# Mutating an antibody Fv against a cytochrome c5 family protein

The target was a cytochrome c5 family protein: MSKEAIEKRIEPAAQHYVAGEQSDQQASSGGGARSGEQVYNPFCAACHTSGVMGAPKINNAEDWEPRLAQGMDTVLSHAINGYNAMPPKGTCSDCSDDEIQAAIDYMIADI

The starting Fv, with VH and VL each numbered sequentially, was: VH: QITLKESGPTLVKPTQTLTLTCTVSGFSLTRYLIHWIRQPPGKALEWLGVIDSDDNKMYNAAFMSRLTITKDNSKNQVVLTMNNMDPVDTATYYCARQDKARGGLDYWGQGTLVTVSS VL: DIQMTQSPSSLSASVGDRVTITCKASQDIYGDLAWYQQKPGKAPKLLIYDASTRFTGVPDRFSGSGYGTDFTFTISSLQPEDIATYFCQQDHRLPWTFGQGTKLEIK

All structures and binding outcomes here were predicted, with no experimental measurements behind them.

## Candidate 1

Given VH Gln98Ser/Lys100Tyr and VL Trp96Tyr, the model expected weaker binding than for the starting design, the first incumbent. VH Lys100 had formed a salt bridge with target Asp63, while VL Trp96 packed against target Asn84 and VH Gln98 grazed it. The candidate could not be placed reliably. Losing the positive charge was one plausible cause.

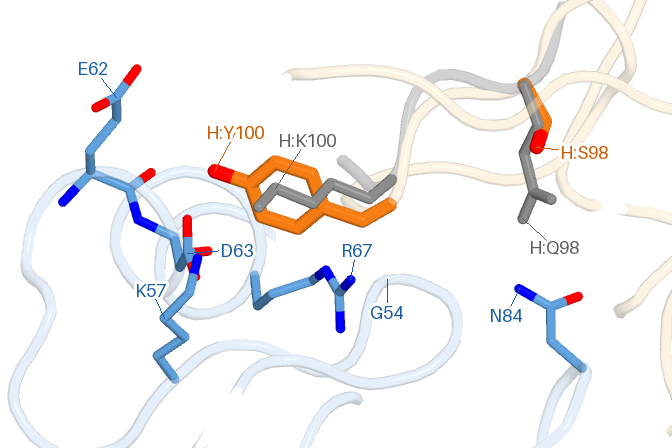
VH Gln98Ser/Lys100Tyr laid onto the earlier pose, with old side chains gray, new ones orange and target residues, including Asp63 and Asn84, blue. Dashes in these pictures mark polar contacts in a single prediction; some don't hold up in repeat predictions, and the text doesn't count them.

## Candidate 2

Applied to the incumbent, VH Met58Glu/Gln98Ser and VL Trp96Tyr were predicted to impair binding. VH Met58 had rested against target Met53, a nonpolar partner probably ill suited to glutamate. No dependable pose emerged, however, and the two mutations near target Asn84, shared with candidate 1, could also have been responsible.

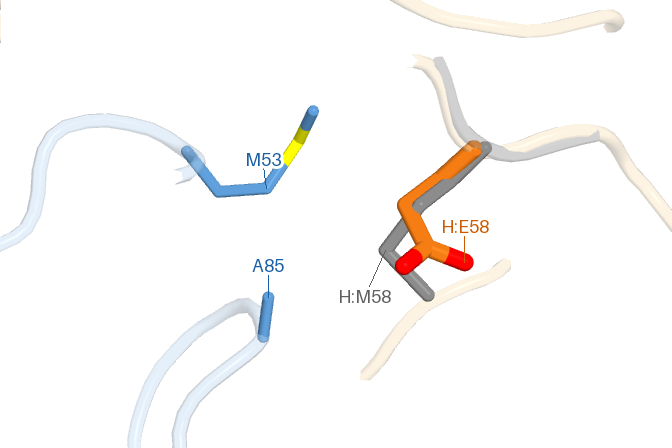
VH Met58Glu with target Met53 and Ala85.

## Candidate 3

With VL Trp96Phe, the Fv ranked above the incumbent in predicted binding and replaced it. The smaller ring still packed against target Asn84, which gained hydrogen bonds to VH Gln98 and the VL Asp91 backbone. VL His92 also gained packing against target Asn81. Phenylalanine may have let its neighbours settle closer.

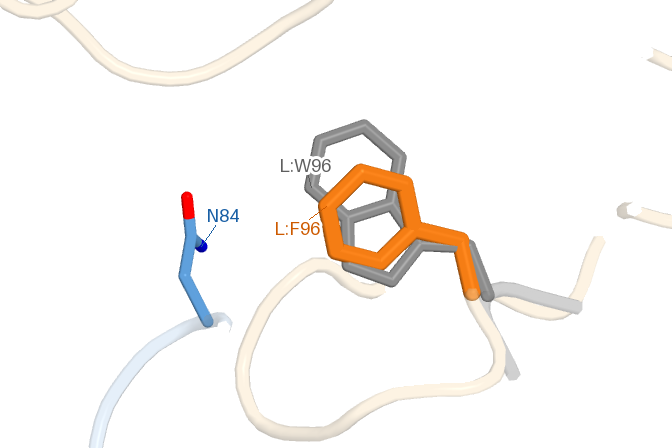
VL Trp96Phe with target Asn84.

## Candidate 4

Given VL His92Tyr, the model expected greatly diminished binding. Histidine had packed against target Asn81 and hydrogen-bonded to its backbone, while its own backbone paired with that of target Asn84. The candidate had no trustworthy pose, suggesting that the larger ring did not fit beside this target loop.

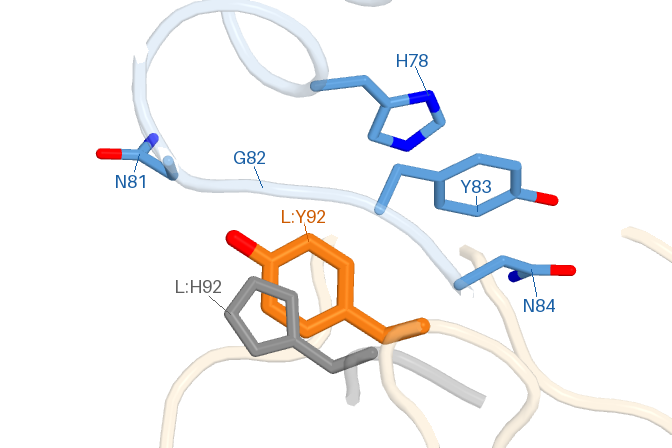
VL His92Tyr with target Asn81, Tyr83 and Asn84.

## Candidate 5

Applied together, VH Arg31Phe/Asn56Asp/Tyr59Arg were predicted to be detrimental to binding. VH Arg31 had formed a salt bridge with target Glu62, VH Asn56 had packed against target Val52, and VH Tyr59 had made no stable contact. The new pose was uncertain. Removing the ion pair or putting a charge beside valine might each have been costly.

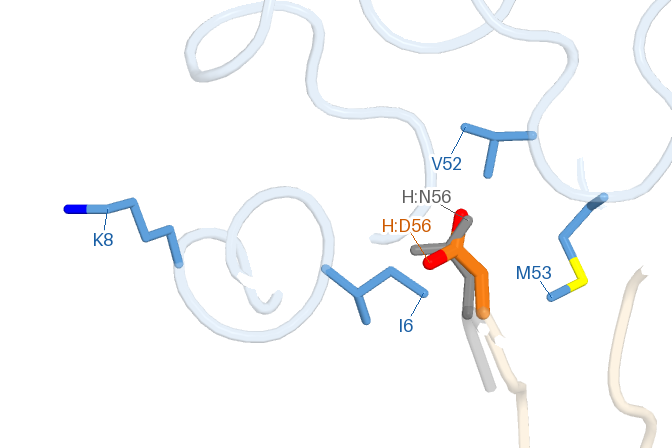
VH Asn56Asp with target Val52 and Met53.

## Candidate 6

With VH Leu33Asn, predicted binding fell far below the incumbent's. Leucine had packed against target Met53, and the model found no convincing complex with polar asparagine in its place. This single mutation pointed to a need for hydrophobic contact with the methionine.

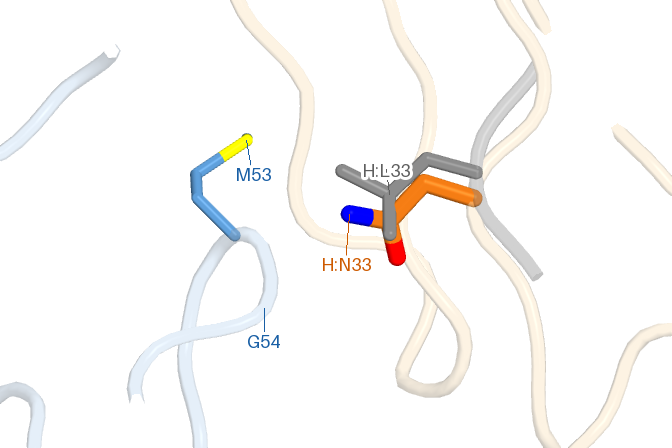
VH Leu33Asn with target Met53 and Gly54.

## Candidate 7

Given VH Gln98Glu/Lys100Arg and VL Asp50Leu, the model expected improved binding, and all three were carried forward. In a shifted pose, VH Arg100 kept the salt bridge to target Asp63, added packing against it and hydrogen-bonded to the target Ala55 backbone. VH Glu98 preserved the hydrogen bond to target Asn84. VL Leu50 exchanged a hydrogen bond with target Gln70 for packing against Gln70 and Thr74. The individual contributions could not be separated.

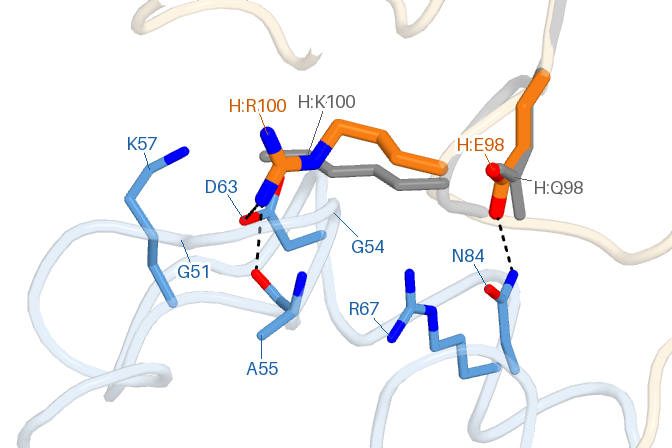
VH Gln98Glu/Lys100Arg with target Ala55, Asp63 and Asn84, the old binder laid onto the new pose.

## Candidate 8

Applied to the new incumbent, VH Met58Tyr/Ala101Thr and VL His92Tyr were predicted to harm binding severely. The original residues had packed against target Met53, Pro66 and Asn81, respectively; their larger replacements could not be positioned with confidence. VL His92Tyr, already damaging alone, was the leading suspect.

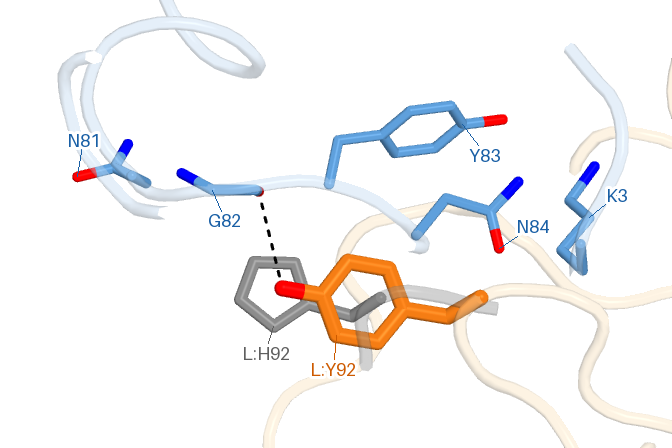
VL His92Tyr with target Asn81, Gly82 and Asn84.

## Candidate 9

With VH Arg100Tyr/Gly103Asp and VL Phe96Tyr, the Fv ranked far below the incumbent in predicted binding. Tyrosine could not replace the VH Arg100 salt bridge to target Asp63. VH Gly103 had skirted target Gln70 and Tyr83, perhaps leaving little room for aspartate, and VL Phe96 had packed against target Asn84. Without a reliable pose, the cause remained open.

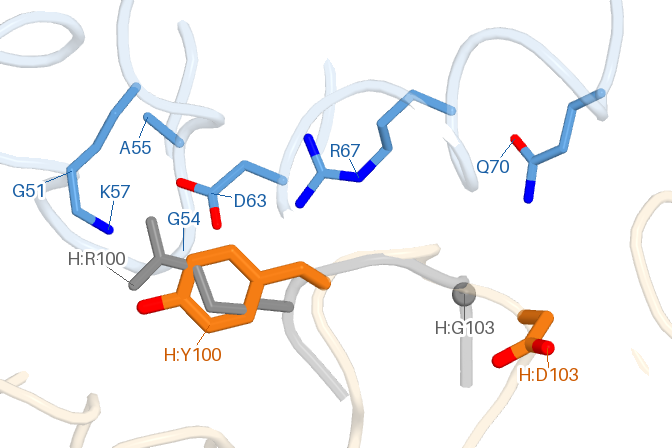
VH Arg100Tyr/Gly103Asp with target Asp63, Arg67 and Gln70.

## Candidate 10

Given VH Asp54Tyr and VL His92Thr, the model expected stronger binding, making this the incumbent. Where aspartate had only brushed target Ser50, VH Tyr54 hydrogen-bonded to its backbone and packed against it and target Val52. VL Thr92 gave up packing against target Asn81 but kept the backbone pairing with Asn84. As the pose shifted, target Glu62 switched its salt bridge from VH Arg31 to VH Arg100, and VH Glu98 lost its hydrogen bond. The added aromatic packing may have helped offset these losses.

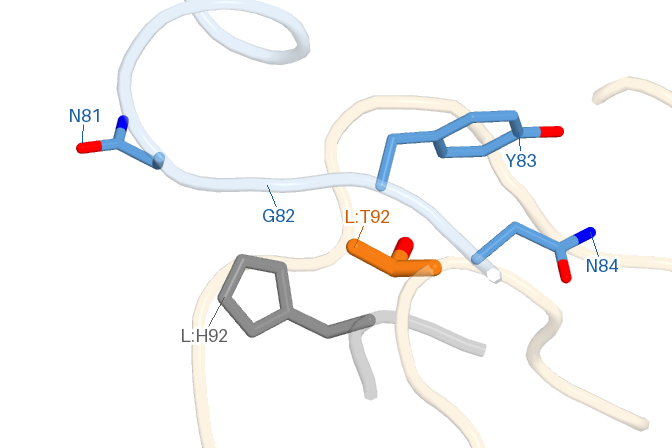
VL His92Thr with target Asn81 and Asn84.

## Candidate 11

Applied to this Fv, VH Arg100Tyr and VL Gly31Ser/Asp91Glu were predicted to weaken binding. VH Tyr100 packed against target Gly54 and Asp63 but forfeited the salt bridges to Glu62 and Asp63, and neighbouring VH Ala101 lost packing and backbone hydrogen bonds. VL Ser31 gained a hydrogen bond to target Gln70, while VL position 91 remained in marginal contact. The gains apparently could not repay the losses around VH position 100.

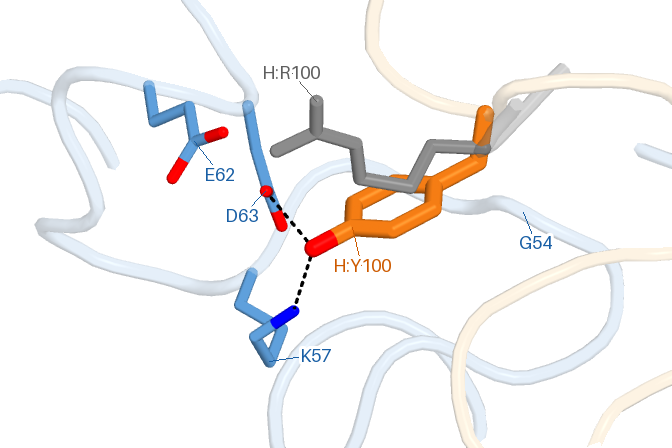
VH Arg100Tyr with target Gly54, Glu62 and Asp63.

## Candidate 12

With VL Asp32Tyr/Thr92Tyr, modelled binding dropped far below the incumbent's. VL Asp32 had hydrogen-bonded to target Gln70 and His78 and packed against Tyr83, while VL Thr92 had paired with the target Asn84 backbone. No credible pose was found. Either ring might have crowded these contacts, although only VL Tyr92 had been tested alone.

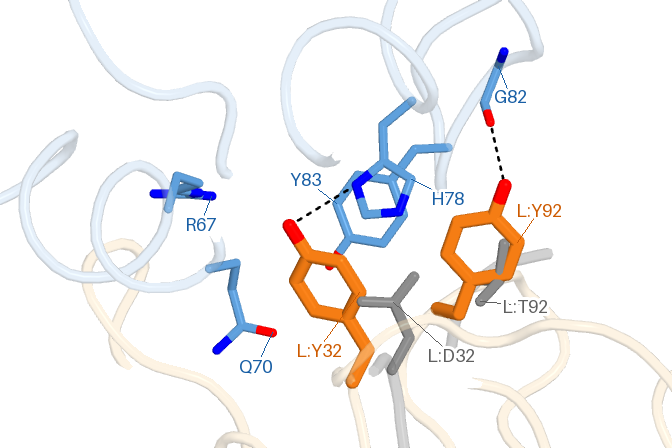
VL Asp32Tyr/Thr92Tyr with target Gln70, His78 and Tyr83.

## Candidate 13

Given VH Tyr54Phe/Lys57Tyr and VL Phe96Trp, the model expected improved binding, and the set was retained. VH Phe54 lost the hydrogen bond but still packed against target Ser50 and Val52; VH position 57 scarcely reached target Met53 before or after. Restored VL Trp96 both packed against and hydrogen-bonded to target Asn84, and VH Arg31 regained its salt bridge. Set beside candidate 3, this suggested that either the preferred ring at VL position 96 depended on its surroundings or the VH mutations supplied the gain.

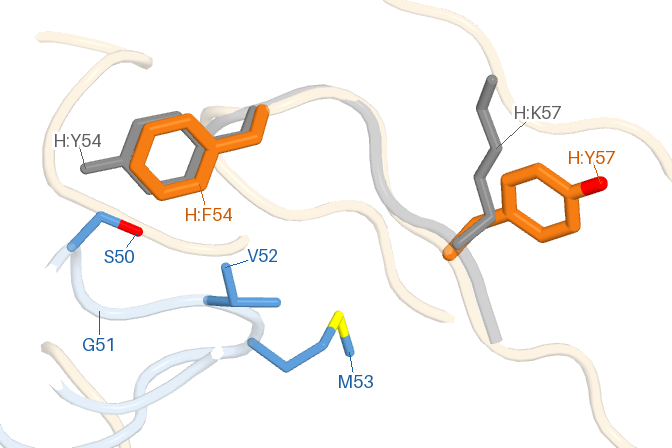
VH Tyr54Phe/Lys57Tyr with target Ser50, Val52 and Met53.

## Candidate 14

Applied together, VH Leu33Thr/Asn56His and VL Arg93Trp were predicted to be highly detrimental to binding. VH Thr33 lost leucine's contact with target Met53, although VH His56 kept its own and added target Val52. VL Trp93 traded hydrogen bonds with target Asn81 and Asn84 for packing against Asn81, and the VH Arg31 salt bridge disappeared. The loss of leucine echoed candidate 6 and probably contributed.

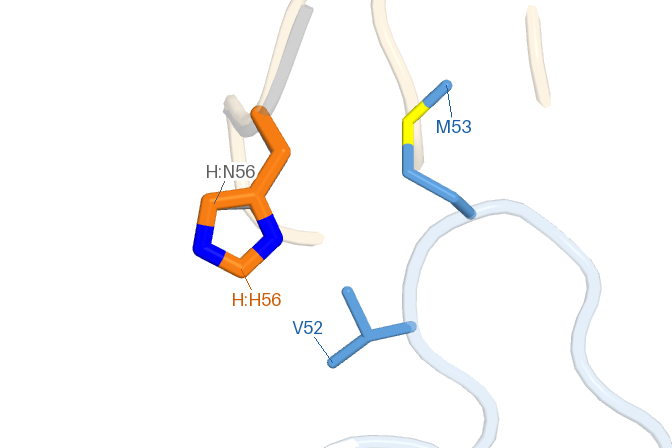
VH Asn56His with target Val52 and Met53.

## Candidate 15

With VH Arg100Lys and VL Leu50Asp/Thr92Arg, the Fv ranked far below the incumbent in predicted binding. The first two mutations restored starting residues opposite target Asp63 and Gln70. The third put a long, charged side chain where the VL backbone paired with target Asn84. Crowding there was plausible, but the pose was too uncertain to tell.

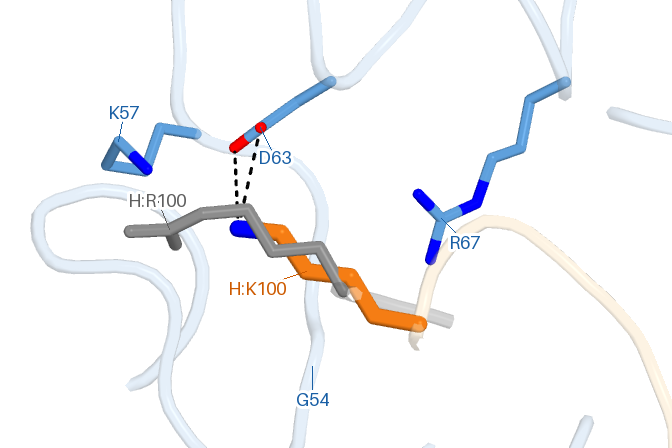
VH Arg100Lys with target Lys57, Asp63 and Arg67.

## The resulting design

Candidate 13 was the best overall, with a confidently modelled interface and predicted binding far better than at the start. Its net mutations were VH Asp54Phe/Lys57Tyr/Gln98Glu/Lys100Arg and VL Asp50Leu/His92Thr.

Its sequence was: VH: QITLKESGPTLVKPTQTLTLTCTVSGFSLTRYLIHWIRQPPGKALEWLGVIDSFDNYMYNAAFMSRLTITKDNSKNQVVLTMNNMDPVDTATYYCAREDRARGGLDYWGQGTLVTVSS VL: DIQMTQSPSSLSASVGDRVTITCKASQDIYGDLAWYQQKPGKAPKLLIYLASTRFTGVPDRFSGSGYGTDFTFTISSLQPEDIATYFCQQDTRLPWTFGQGTKLEIK

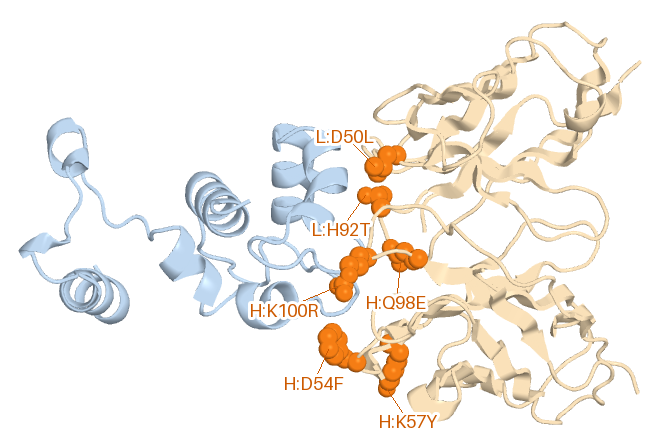
The final complex, with the target pale blue, the binder pale orange and side chains differing from the start as orange spheres.

## What the predictions favoured

Around target Val52 and Met53, the predictions favoured nonpolar packing from VH Leu33, Val50 and Met58, with an aromatic ring at VH position 54. Target Glu62 and Asp63 were best matched by positive charges, supplied by VH Arg31 and Arg100.

Near target Gln70 and His78, the favoured combination was hydrogen bonding from VL Asp32 and packing from VL Leu50. Target Asn84 was held by the backbone of VL residues 91 to 93, with compact threonine at VL position 92 and tryptophan or phenylalanine at VL position 96.

The clearest things to avoid were a small polar residue at VH position 33 and tyrosine at VL position 92. Tyrosine at VH position 100 or VL position 96 was also consistently disfavoured, though only tested alongside other mutations.